The target is a DUF2383 domain-containing protein from Sphingomonas, and the binder is a 66-residue minibinder.

Target sequence: MNYDEMLHTLEEHHRRIIDGIGKIERHCAASCPGSDQLAKDRQSLTDASLARSKFVSETVVPALLEDADTDLRSALSDLLVALTAKRLMSNAHIAKWTYASIEADWAGYCSGARDIWAMMKTQIERERRALITQLRLRSADKKRASVSRPGEFLGEDA

Starting binder sequence: GDKELIERILRRMERLGRKWPSLSAEEIRRDAREFLEEVRREAEATDDPELRRIILTSIDPFSFLR

Structure prediction before any mutation:
């Protein structure tokens, strides 16, 4: 997977998470506890968040760590620490809020969920600043390197 | 208990991360692999199955280093 493909894929992961948050925000706004649709939307957001986490940790970070300078290594460290802290909080939230406990305390569930969504949005912003910015720079550098090689151009456009 | 273990894991993660700017990519991978192995052992040693599950499903951001 090249840098442009990673960039597009990461942006799609972020869009899916933001869309998933929006669905649950609407449930909380409607004051409608414990529906089958809420359960489906909670699972879908959990799956989207896990898929983003796996893509970042298994594809993006390994690609960027090669040839990383000191500043990038520091940014990757801060990002992974924050992502793990967010994962701990999210997974604790999921374990706390079962169908029965949501029905028993709808306001408490929605309050806790808003805290988790804020952490998710903050993590997306961290990934935009550290990962998306770097992927754009490396993609542009690869394009410049391809254009800058003298003599190679003569045989490739036949 | 629970709070103490999670706080220890977070502190070790922060200490690990502070070393990364001075390490090679291979050294970072090795340190993260060792950290994952230590955390898995500690989580499996706990008597709280919910806490064990929360920890083991939350350290995946470091799985890039397997």
């Amino acid at each position: 997977m090249n840098y442009d493909e990673m960039l597009h894929t990461l942006e799609e992961h972020h869009r899916r998470i933001i869309d998933g948050i929006g669905k649950i925000e609407r449930h909380c706004a409607a004051s409608c506890p414990g529906s089958d649709q809420l359960a489906k939307d909670r699972q879908s957001l959990t799956d989207a968040s896990l898929a983003r986490s796996k893509f970042v940790s298994e594809t993006v970070v390994p690609a960027l760590l090669e040839d990383a300078d000191t500043d990038l290594r520091s940014a990757l460290s801060d990002l992974l620490v924050a992502l793990t802290a967010k994962r701990l909080m999210s997974n604790a939230h999921i374990a706390k809020w079962t169908y029965a406990s949501i029905e028993a305390d709808w306001a408490g569930y929605c309050s806790g969920a808003r805290d988790i969504w804020a952490m998710m949005k903050t993590q997306i912003e961290r990934e935009r600043r550290a990962l998306i910015t770097q992927l754009r720079l490396r993609s542009a550098d690869k394009k410049r390197a391809s254009v800058s090689r003298p003599g190679e151009f003569l045989g490739e456009d036949a | 208990g629970d709070k103490e273990l999670i706080e220890r894991i977070l502190r070790r993660m922060e200490r690990l991360g502070r070393k990364w700017p001075s390490l090679s990519a291979e050294e970072i991978r090795r340190d993260a692999r060792e950290f994952l192995e230590e955390v898995r052992r500690e989580a499996e040693a706990t008597d709280d199955p919910e806490l064990r599950r929360i920890i083991l499903t939350s350290i995946d951001p470091f799985s890039f280093l397997r």

Nothing here was measured in a binding experiment: the structures and the effects of every mutation alike are the output of a structure prediction model.

The first design carries four mutations in the binder: I to K at position 6 in helix 1, F to W at position 62 near the end of helix 3, and F to L at position 64 and L to F at position 65 in the loop that follows. The modelled interface improves, and this design becomes the parent, the best so far, for the next. In the starting binder, F62 only grazes the target's L80 and T84; W62 lies firmly against L80 and adds a hydrogen bond to T84. F64 gives up a broad contact with S57, V61, P62 and L80, and L64 keeps only P62, while F65 gains a contact with the target's L65 where the old leucine had none. K6 touches L88 and A92 lightly, much as I6 touched L88. Tryptophan is both large and able to hydrogen-bond through its ring nitrogen, which probably suits a spot where a leucine sits beside a threonine, but the four changes came together and the gain can't be assigned to any one.

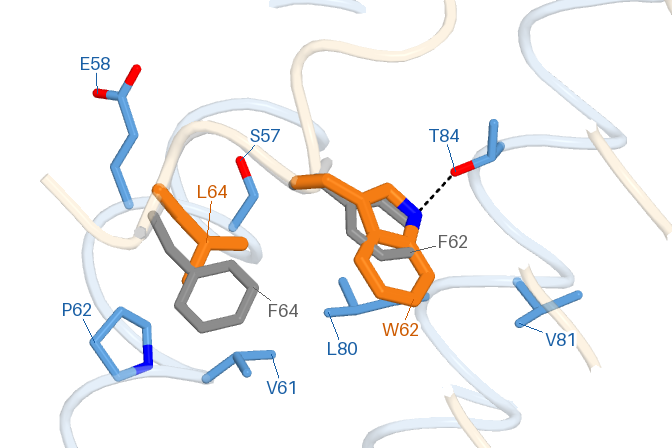
Mutations F to L at position 64 and F to W at position 62, with the old side chains in gray, the new ones in orange and target residues S57, E58, V61, P62, L80, V81 and T84 in blue. Each close-up shows one of several predicted models, with close polar atoms joined by dashes; the text counts only contacts that most of the models share.

The next design combines K to S at position 3, near the start of helix 1, with S to G at position 58 in helix 3. Predicted binding is greatly reduced, and the parent stays as it was. K3 has no lasting contact with the target. S58 has several: its side chain hydrogen-bonds to N91 and to the backbone of R87, and it rests against R87 and L88. Glycine has no side chain with which to do any of this, a likely reason for the loss, although this pair alone doesn't separate the two mutations. The model no longer places the binder reliably, so there are no new contacts to read.

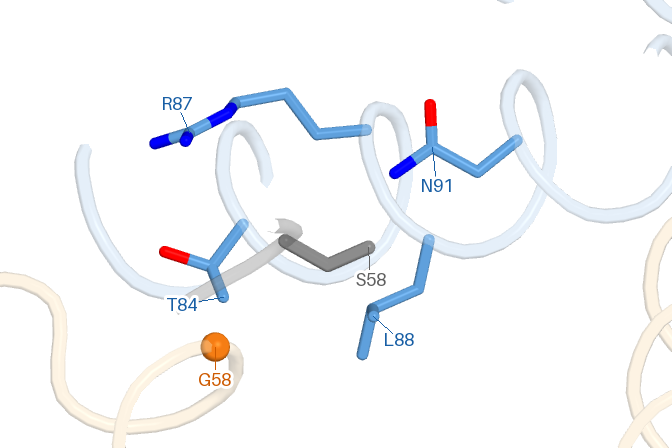
Mutation S to G at position 58, shown with target residues T84, R87, L88 and N91.

Two mutations follow in separate helices: A to L at position 25 in helix 2 and T to S at position 57 in helix 3. With both in place the modelled interface improves, and the design is taken forward as the new parent. A25 just brushes the target's R73, whereas L25 reaches L65 and packs against it. S57 keeps what T57 had, a backbone hydrogen bond to R87 and a hydrogen bond to N91, and its backbone now bonds to N91 as well. Away from the mutations, the backbone of W20 gains a hydrogen bond to R73. A larger greasy side chain facing a leucine is a plausible source of the gain, but the share owed to serine remains unknown.

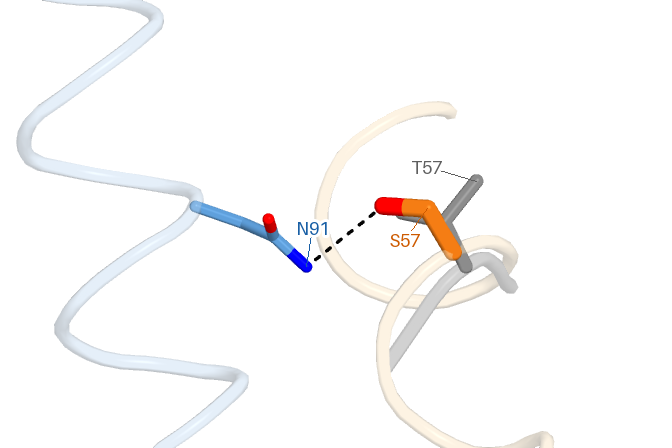
Mutation T to S at position 57, shown with target residue N91.

S to G at position 58 is now made alone. Predicted binding is again far lower than the parent's, which is kept. S58 has the same contacts as before: hydrogen bonds to N91 and to the backbone of R87, and packing on R87 and L88. With no other mutation present, the loss belongs to this one. The likeliest cause is the missing hydroxyl, the polar group that serves R87 and N91, though glycine also makes helices more flexible, and the model gives no dependable pose that would tell the two apart.

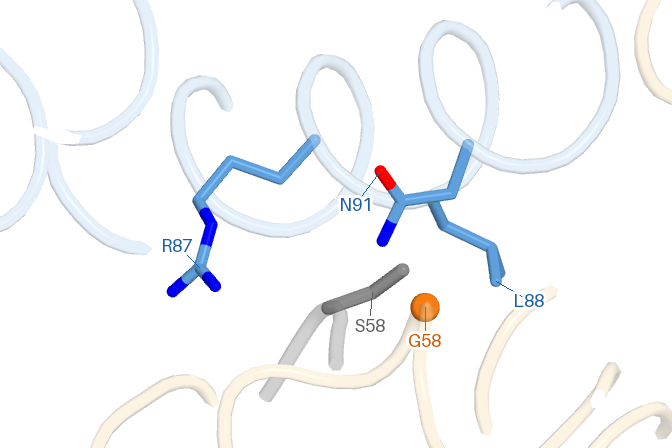
Mutation S to G at position 58 as a single change, shown with target residues R87, L88 and N91.

In helix 1, L to M at position 10 leaves predicted binding essentially unchanged, and the parent is retained. L10 packs on the target's A85 and L88, and M10 does the same. Nearby contacts trade places, as the binder's L64 gains L80 and its E14 loses V81. Leucine and methionine are both nonpolar and similar in size, which probably explains why this greasy patch accepts either.

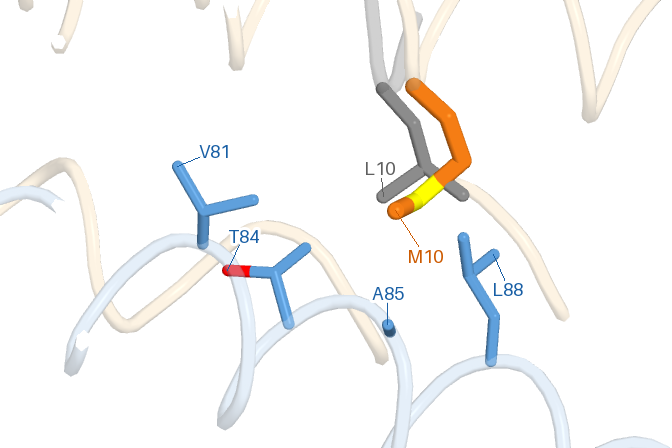
Mutation L to M at position 10, shown with target residues V81, T84, A85 and L88.

D to A at position 60, toward the end of helix 3, also makes little difference: the modelled interface holds at about the parent's level, and the mutation is not carried forward. In the starting binder D60 forms a salt bridge with R87, but in the current parent it only skims S57 and R87. A60 has no steady contact at all. Removing the negative charge probably costs little here because the parent was making little use of it.

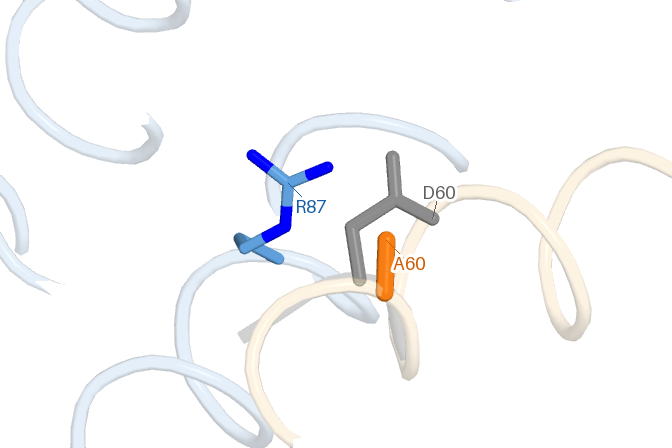
Mutation D to A at position 60, shown with target residue R87.

The following design pairs L to I at position 25 in helix 2 with F to Q at position 65 in the C-terminal loop. Its modelled interface deteriorates severely, so the parent stands. L25 packs on the target's L65, and F65 on P62. Glutamine is polar and a poor replacement for an aromatic ring against proline, which may contribute; isoleucine is as greasy as leucine but branches closer to the backbone. The binder has no trustworthy placement, and the two effects can't be separated.

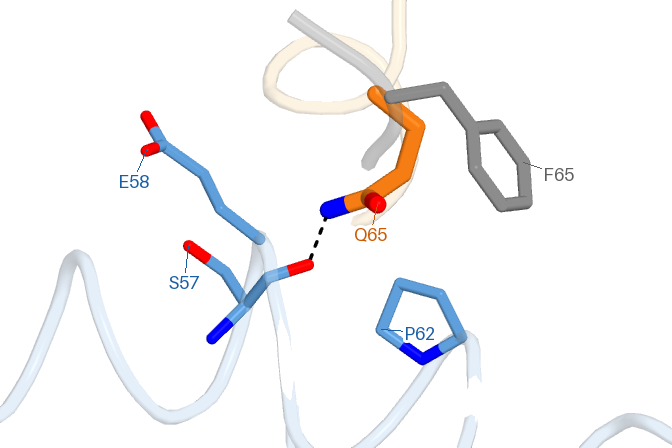
Mutation F to Q at position 65, shown with target residues S57, E58 and P62.

M to A at position 13, in the middle of helix 1, is a single change that removes most of a side chain. Predicted binding is improved, and A13 enters the new parent. M13 packs on T84, while A13 only lightly touches V81, so the site itself loses contact. Elsewhere, I28 in helix 2 now packs on the target's L65. Perhaps the smaller residue lets the binder settle closer at other points, but the contacts explain the gain only in part.

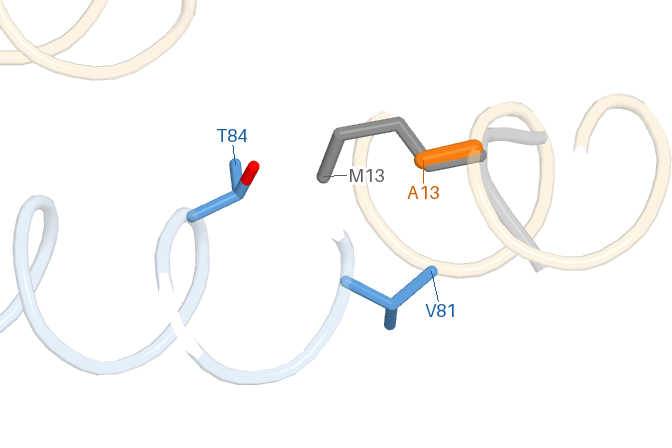
Mutation M to A at position 13, shown with target residues V81 and T84.

On this new parent, S to G at position 58 is made by itself. Predicted binding falls sharply, and the parent is unchanged. S58 still hydrogen-bonds to N91 and the backbone of R87 while packing on R87 and L88, and glycine can replace none of these side-chain contacts. The effect therefore appears on two different parents, which strengthens the inference that the serine side chain matters, even though no reliable pose shows what takes its place.

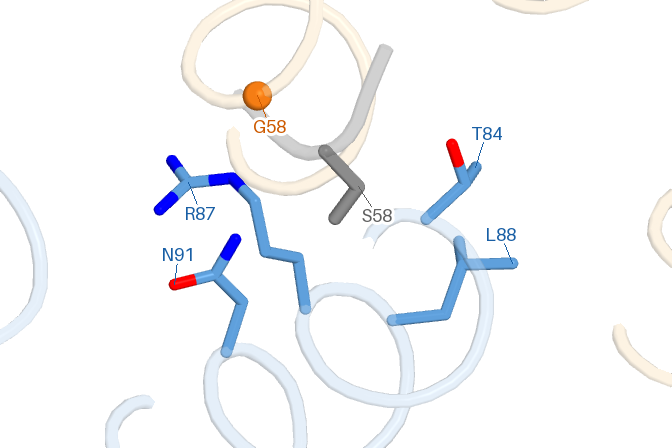
Mutation S to G at position 58, with the variant laid onto the earlier design's pose and target residues T84, R87, L88 and N91 shown.

Four mutations come next: W to L at position 20 at the end of helix 1, L to S at position 25 and I to V at position 28 in helix 2, and R to G at position 66, the C-terminal residue. The modelled interface is far worse than the parent's, which remains in place. W20 is a broad anchor, packing on V61, L65, L76, S77 and L80, with a backbone hydrogen bond to R73. L25 packs on L65 and E66, I28 on L65, and R66 lightly touches E58. Three of the changes shrink nonpolar side chains or replace them with a polar one, which probably weakens the greasy contact, but no single change can be blamed and the pose is not dependable.

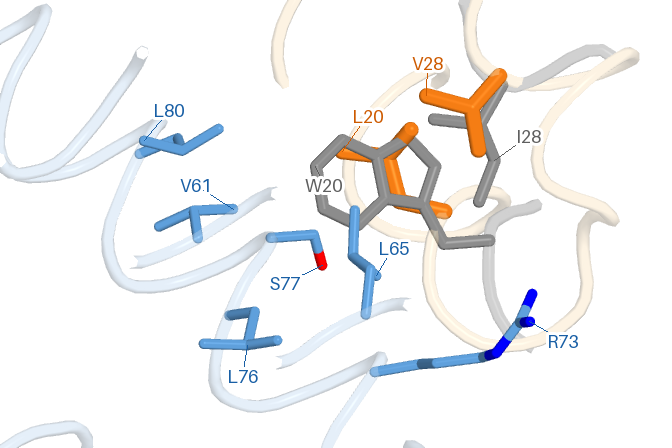
Mutations W to L at position 20 and I to V at position 28, with the variant laid onto the earlier design's pose and target residues V61, L65, R73, L76, S77 and L80 shown.

Another design changes A to E at position 13 in helix 1, L to W at position 23 in the loop between helices 1 and 2, and S to Q at position 63 and L to I at position 64 in the C-terminal loop. Predicted binding is much reduced, and the parent is kept. A13 lightly touches V81, S63 grazes S57 and E58, and L64 grazes S57, V61 and L80; L23 contributes a hydrogen bond from its backbone to R73. Glutamate would bring a charge close to a valine, an unfavorable pairing that may be part of the problem. The model settles on no clear pose, so the four effects stay entangled.

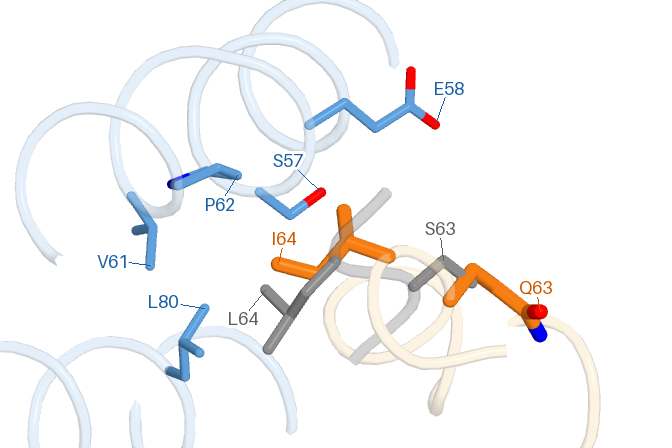
Mutations L to I at position 64 and S to Q at position 63, shown with target residues S57, E58, V61, P62 and L80.

L to H at position 10 in helix 1 is joined by P to T at position 61 in helix 3, and by L to D at position 64 and F to R at position 65 in the loop. The modelled interface deteriorates strongly, and none of the four is carried forward. L10 packs on T84, A85 and L88, P61 packs on L83 and R87, and L64 lightly touches S57, V61 and L80, while F65 has no steady contact in this parent. All four replacements are more polar than the residues they displace, a poor match for a largely nonpolar surface, though their separate costs are unknown.

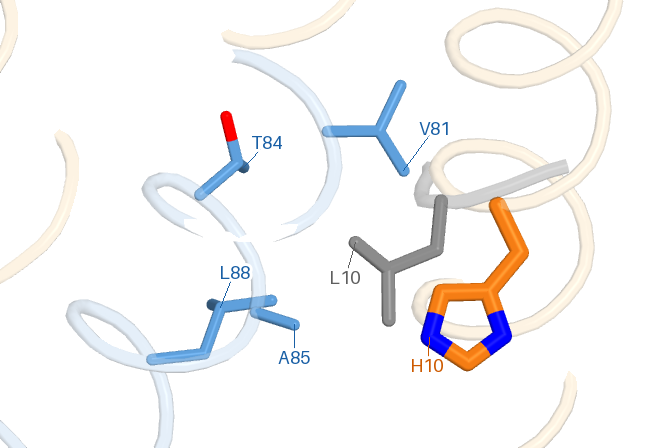
Mutation L to H at position 10, with the variant laid onto the earlier design's pose and target residues V81, T84, A85 and L88 shown.

I to L at position 28 in helix 2 is made together with S to G at position 58 in helix 3. Predicted binding is far below the parent's, so the parent persists. I28 packs on the target's L65, and S58 holds its hydrogen bonds to N91 and the backbone of R87. Losing the serine is sufficient to account for the fall, since that mutation does the same alone; what leucine does at position 28 stays hidden behind it.

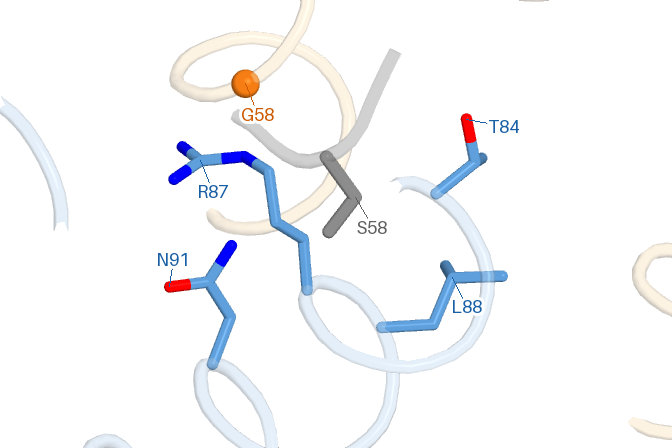
Mutation S to G at position 58, from the design that also changes position 28, with the variant laid onto the earlier design's pose and target residues T84, R87, L88 and N91 shown.

The next pair is E to L at position 14 in helix 1 and I to M at position 28 in helix 2. Here the modelled interface deteriorates heavily, and the parent is retained. E14 packs on V81 and I28 on the target's L65, but neither L14 nor M28 has a lasting contact, because the whole binder shifts. K6 also loses L88, and L25 loses E66. Both new residues are nonpolar, so polarity alone doesn't explain the result, and the contacts don't show which mutation moves the binder.

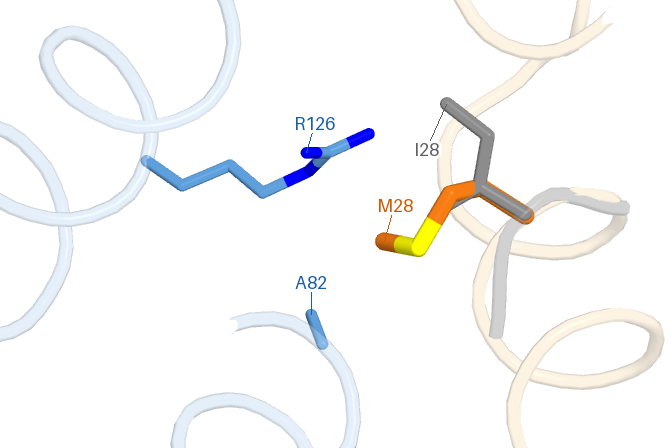
Mutation I to M at position 28, with the old binder laid onto the new pose and target residues A82 and R126 shown.

G to S at position 1, the first residue, accompanies S to G at position 58. Predicted binding is reduced by a large margin, leaving the parent as it was. G1 has no steady contact with the target, whereas S58 has its full set with R87, L88 and N91. The loss at position 58 is again enough to explain the outcome, and any effect of S1 can't be seen.

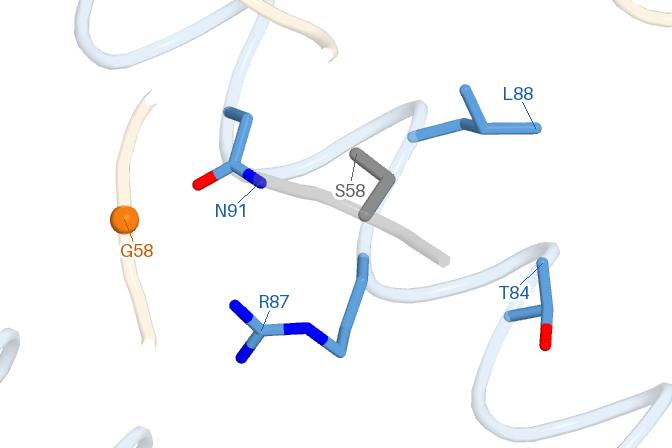
Mutation S to G at position 58, from the design that also changes position 1, with the variant laid onto the earlier design's pose and target residues T84, R87, L88 and N91 shown.

L to F at position 10 in helix 1 is combined with F to V at position 65 in the loop. The modelled interface is much poorer than the parent's, and neither mutation is kept. L10 packs on T84, A85 and L88; F10 instead lies against A92 and A95, in a different overall pose. V65 packs on V61 and P62, where F65 had no steady contact. New contacts therefore don't guarantee a better interface. The bulk of phenylalanine may fit poorly where leucine sat, but the pairing leaves this uncertain.

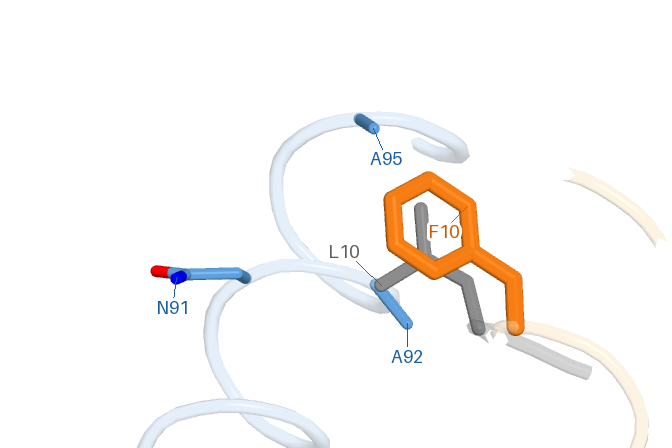
Mutation L to F at position 10, with the old binder laid onto the new pose and target residues N91, A92 and A95 shown.

Four mutations are then spread over all three helices: G to A at position 17, L to P at position 25, P to F at position 61 and W to F at position 62. Predicted binding drops steeply, and the parent holds. G17 has a backbone hydrogen bond to S77, L25 packs on L65 and E66, P61 packs on L83 and R87, and W62 packs on L80 and V81 while hydrogen-bonding to T84. Phenylalanine can't make tryptophan's side-chain hydrogen bond, and proline tends to disrupt a helix; either could contribute, but the design doesn't isolate them and gives no firm pose.

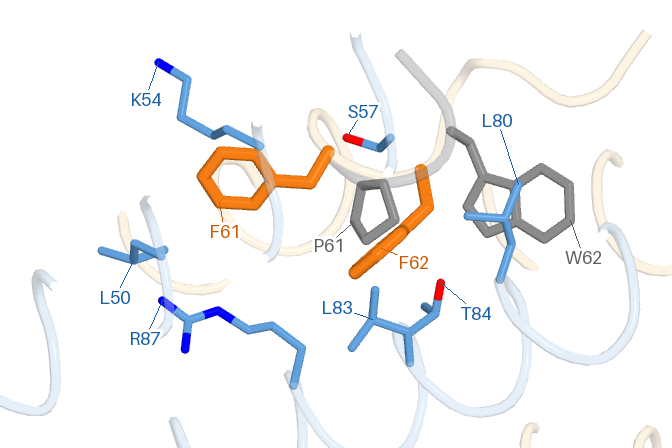
Mutations P to F at position 61 and W to F at position 62, shown with target residues L50, K54, S57, L80, L83, T84 and R87.

I to V at position 9 in helix 1 is a single, conservative change. Even so, the modelled interface deteriorates greatly, and I9 is retained. I9 has no steady contact with the target, so the interface contacts don't explain the result. Valine is slightly smaller, and the change might disturb packing within the binder itself, but nothing here confirms that.

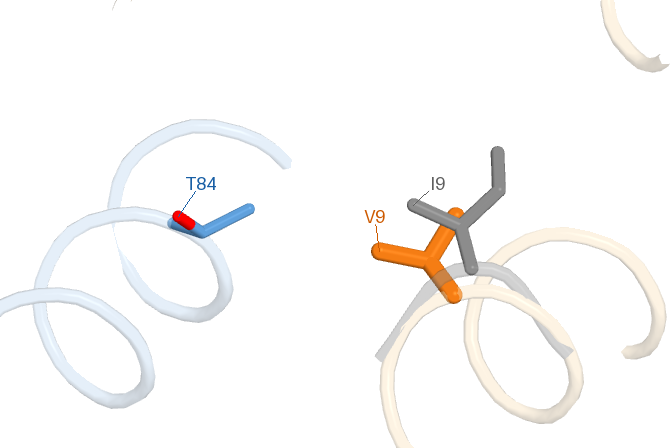
Mutation I to V at position 9, with the variant laid onto the earlier design's pose and target residue T84 shown.

The best design overall is the parent that has stood since A13 was introduced. It differs from the starting binder by K6, A13, L25, S57, W62, L64 and F65, and its predicted binding is far better.

Sequence of the best design: GDKELKERILRRAERLGRKWPSLSLEEIRRDAREFLEEVRREAEATDDPELRRIILSSIDPWSLFR

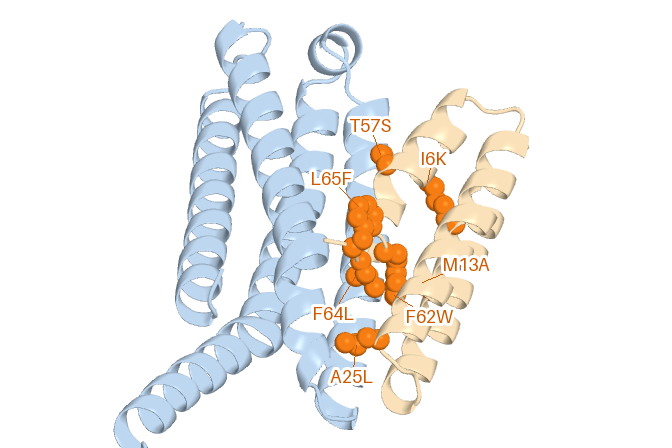
The whole complex, with the target in pale blue, the binder in pale orange and the side chains that differ from the starting binder as orange spheres.

What the predictions favor for this target is a greasy binder face with a few well-placed polar groups. In helix 1, position 10 needs a nonpolar side chain against T84, A85 and L88: leucine and methionine perform alike, while histidine and phenylalanine appear only in poor combinations. Position 13 favors small alanine over methionine. W20 covers the widest nonpolar patch, from V61 to L80, and is best kept, although its replacement was never tested alone. In helix 2, L25 and I28 both meet the target's L65; the other residues tried there fail only in company, so keeping these two is the cautious choice.

Helix 3 supplies the polar match. S58, facing R87 and N91, has the firmest support, since glycine is damaging even as a single change. S57 also bonds to N91, and W62 combines packing on L80 and V81 with a hydrogen bond to T84, though both arrived alongside other mutations. D60 can pair its charge with R87, yet alanine cost little when that contact was weak. The things to avoid are glycine at position 58 and, more tentatively, polar or charged residues facing the leucines and valines. I9 adds a caution: a residue without steady target contact can still matter to the prediction.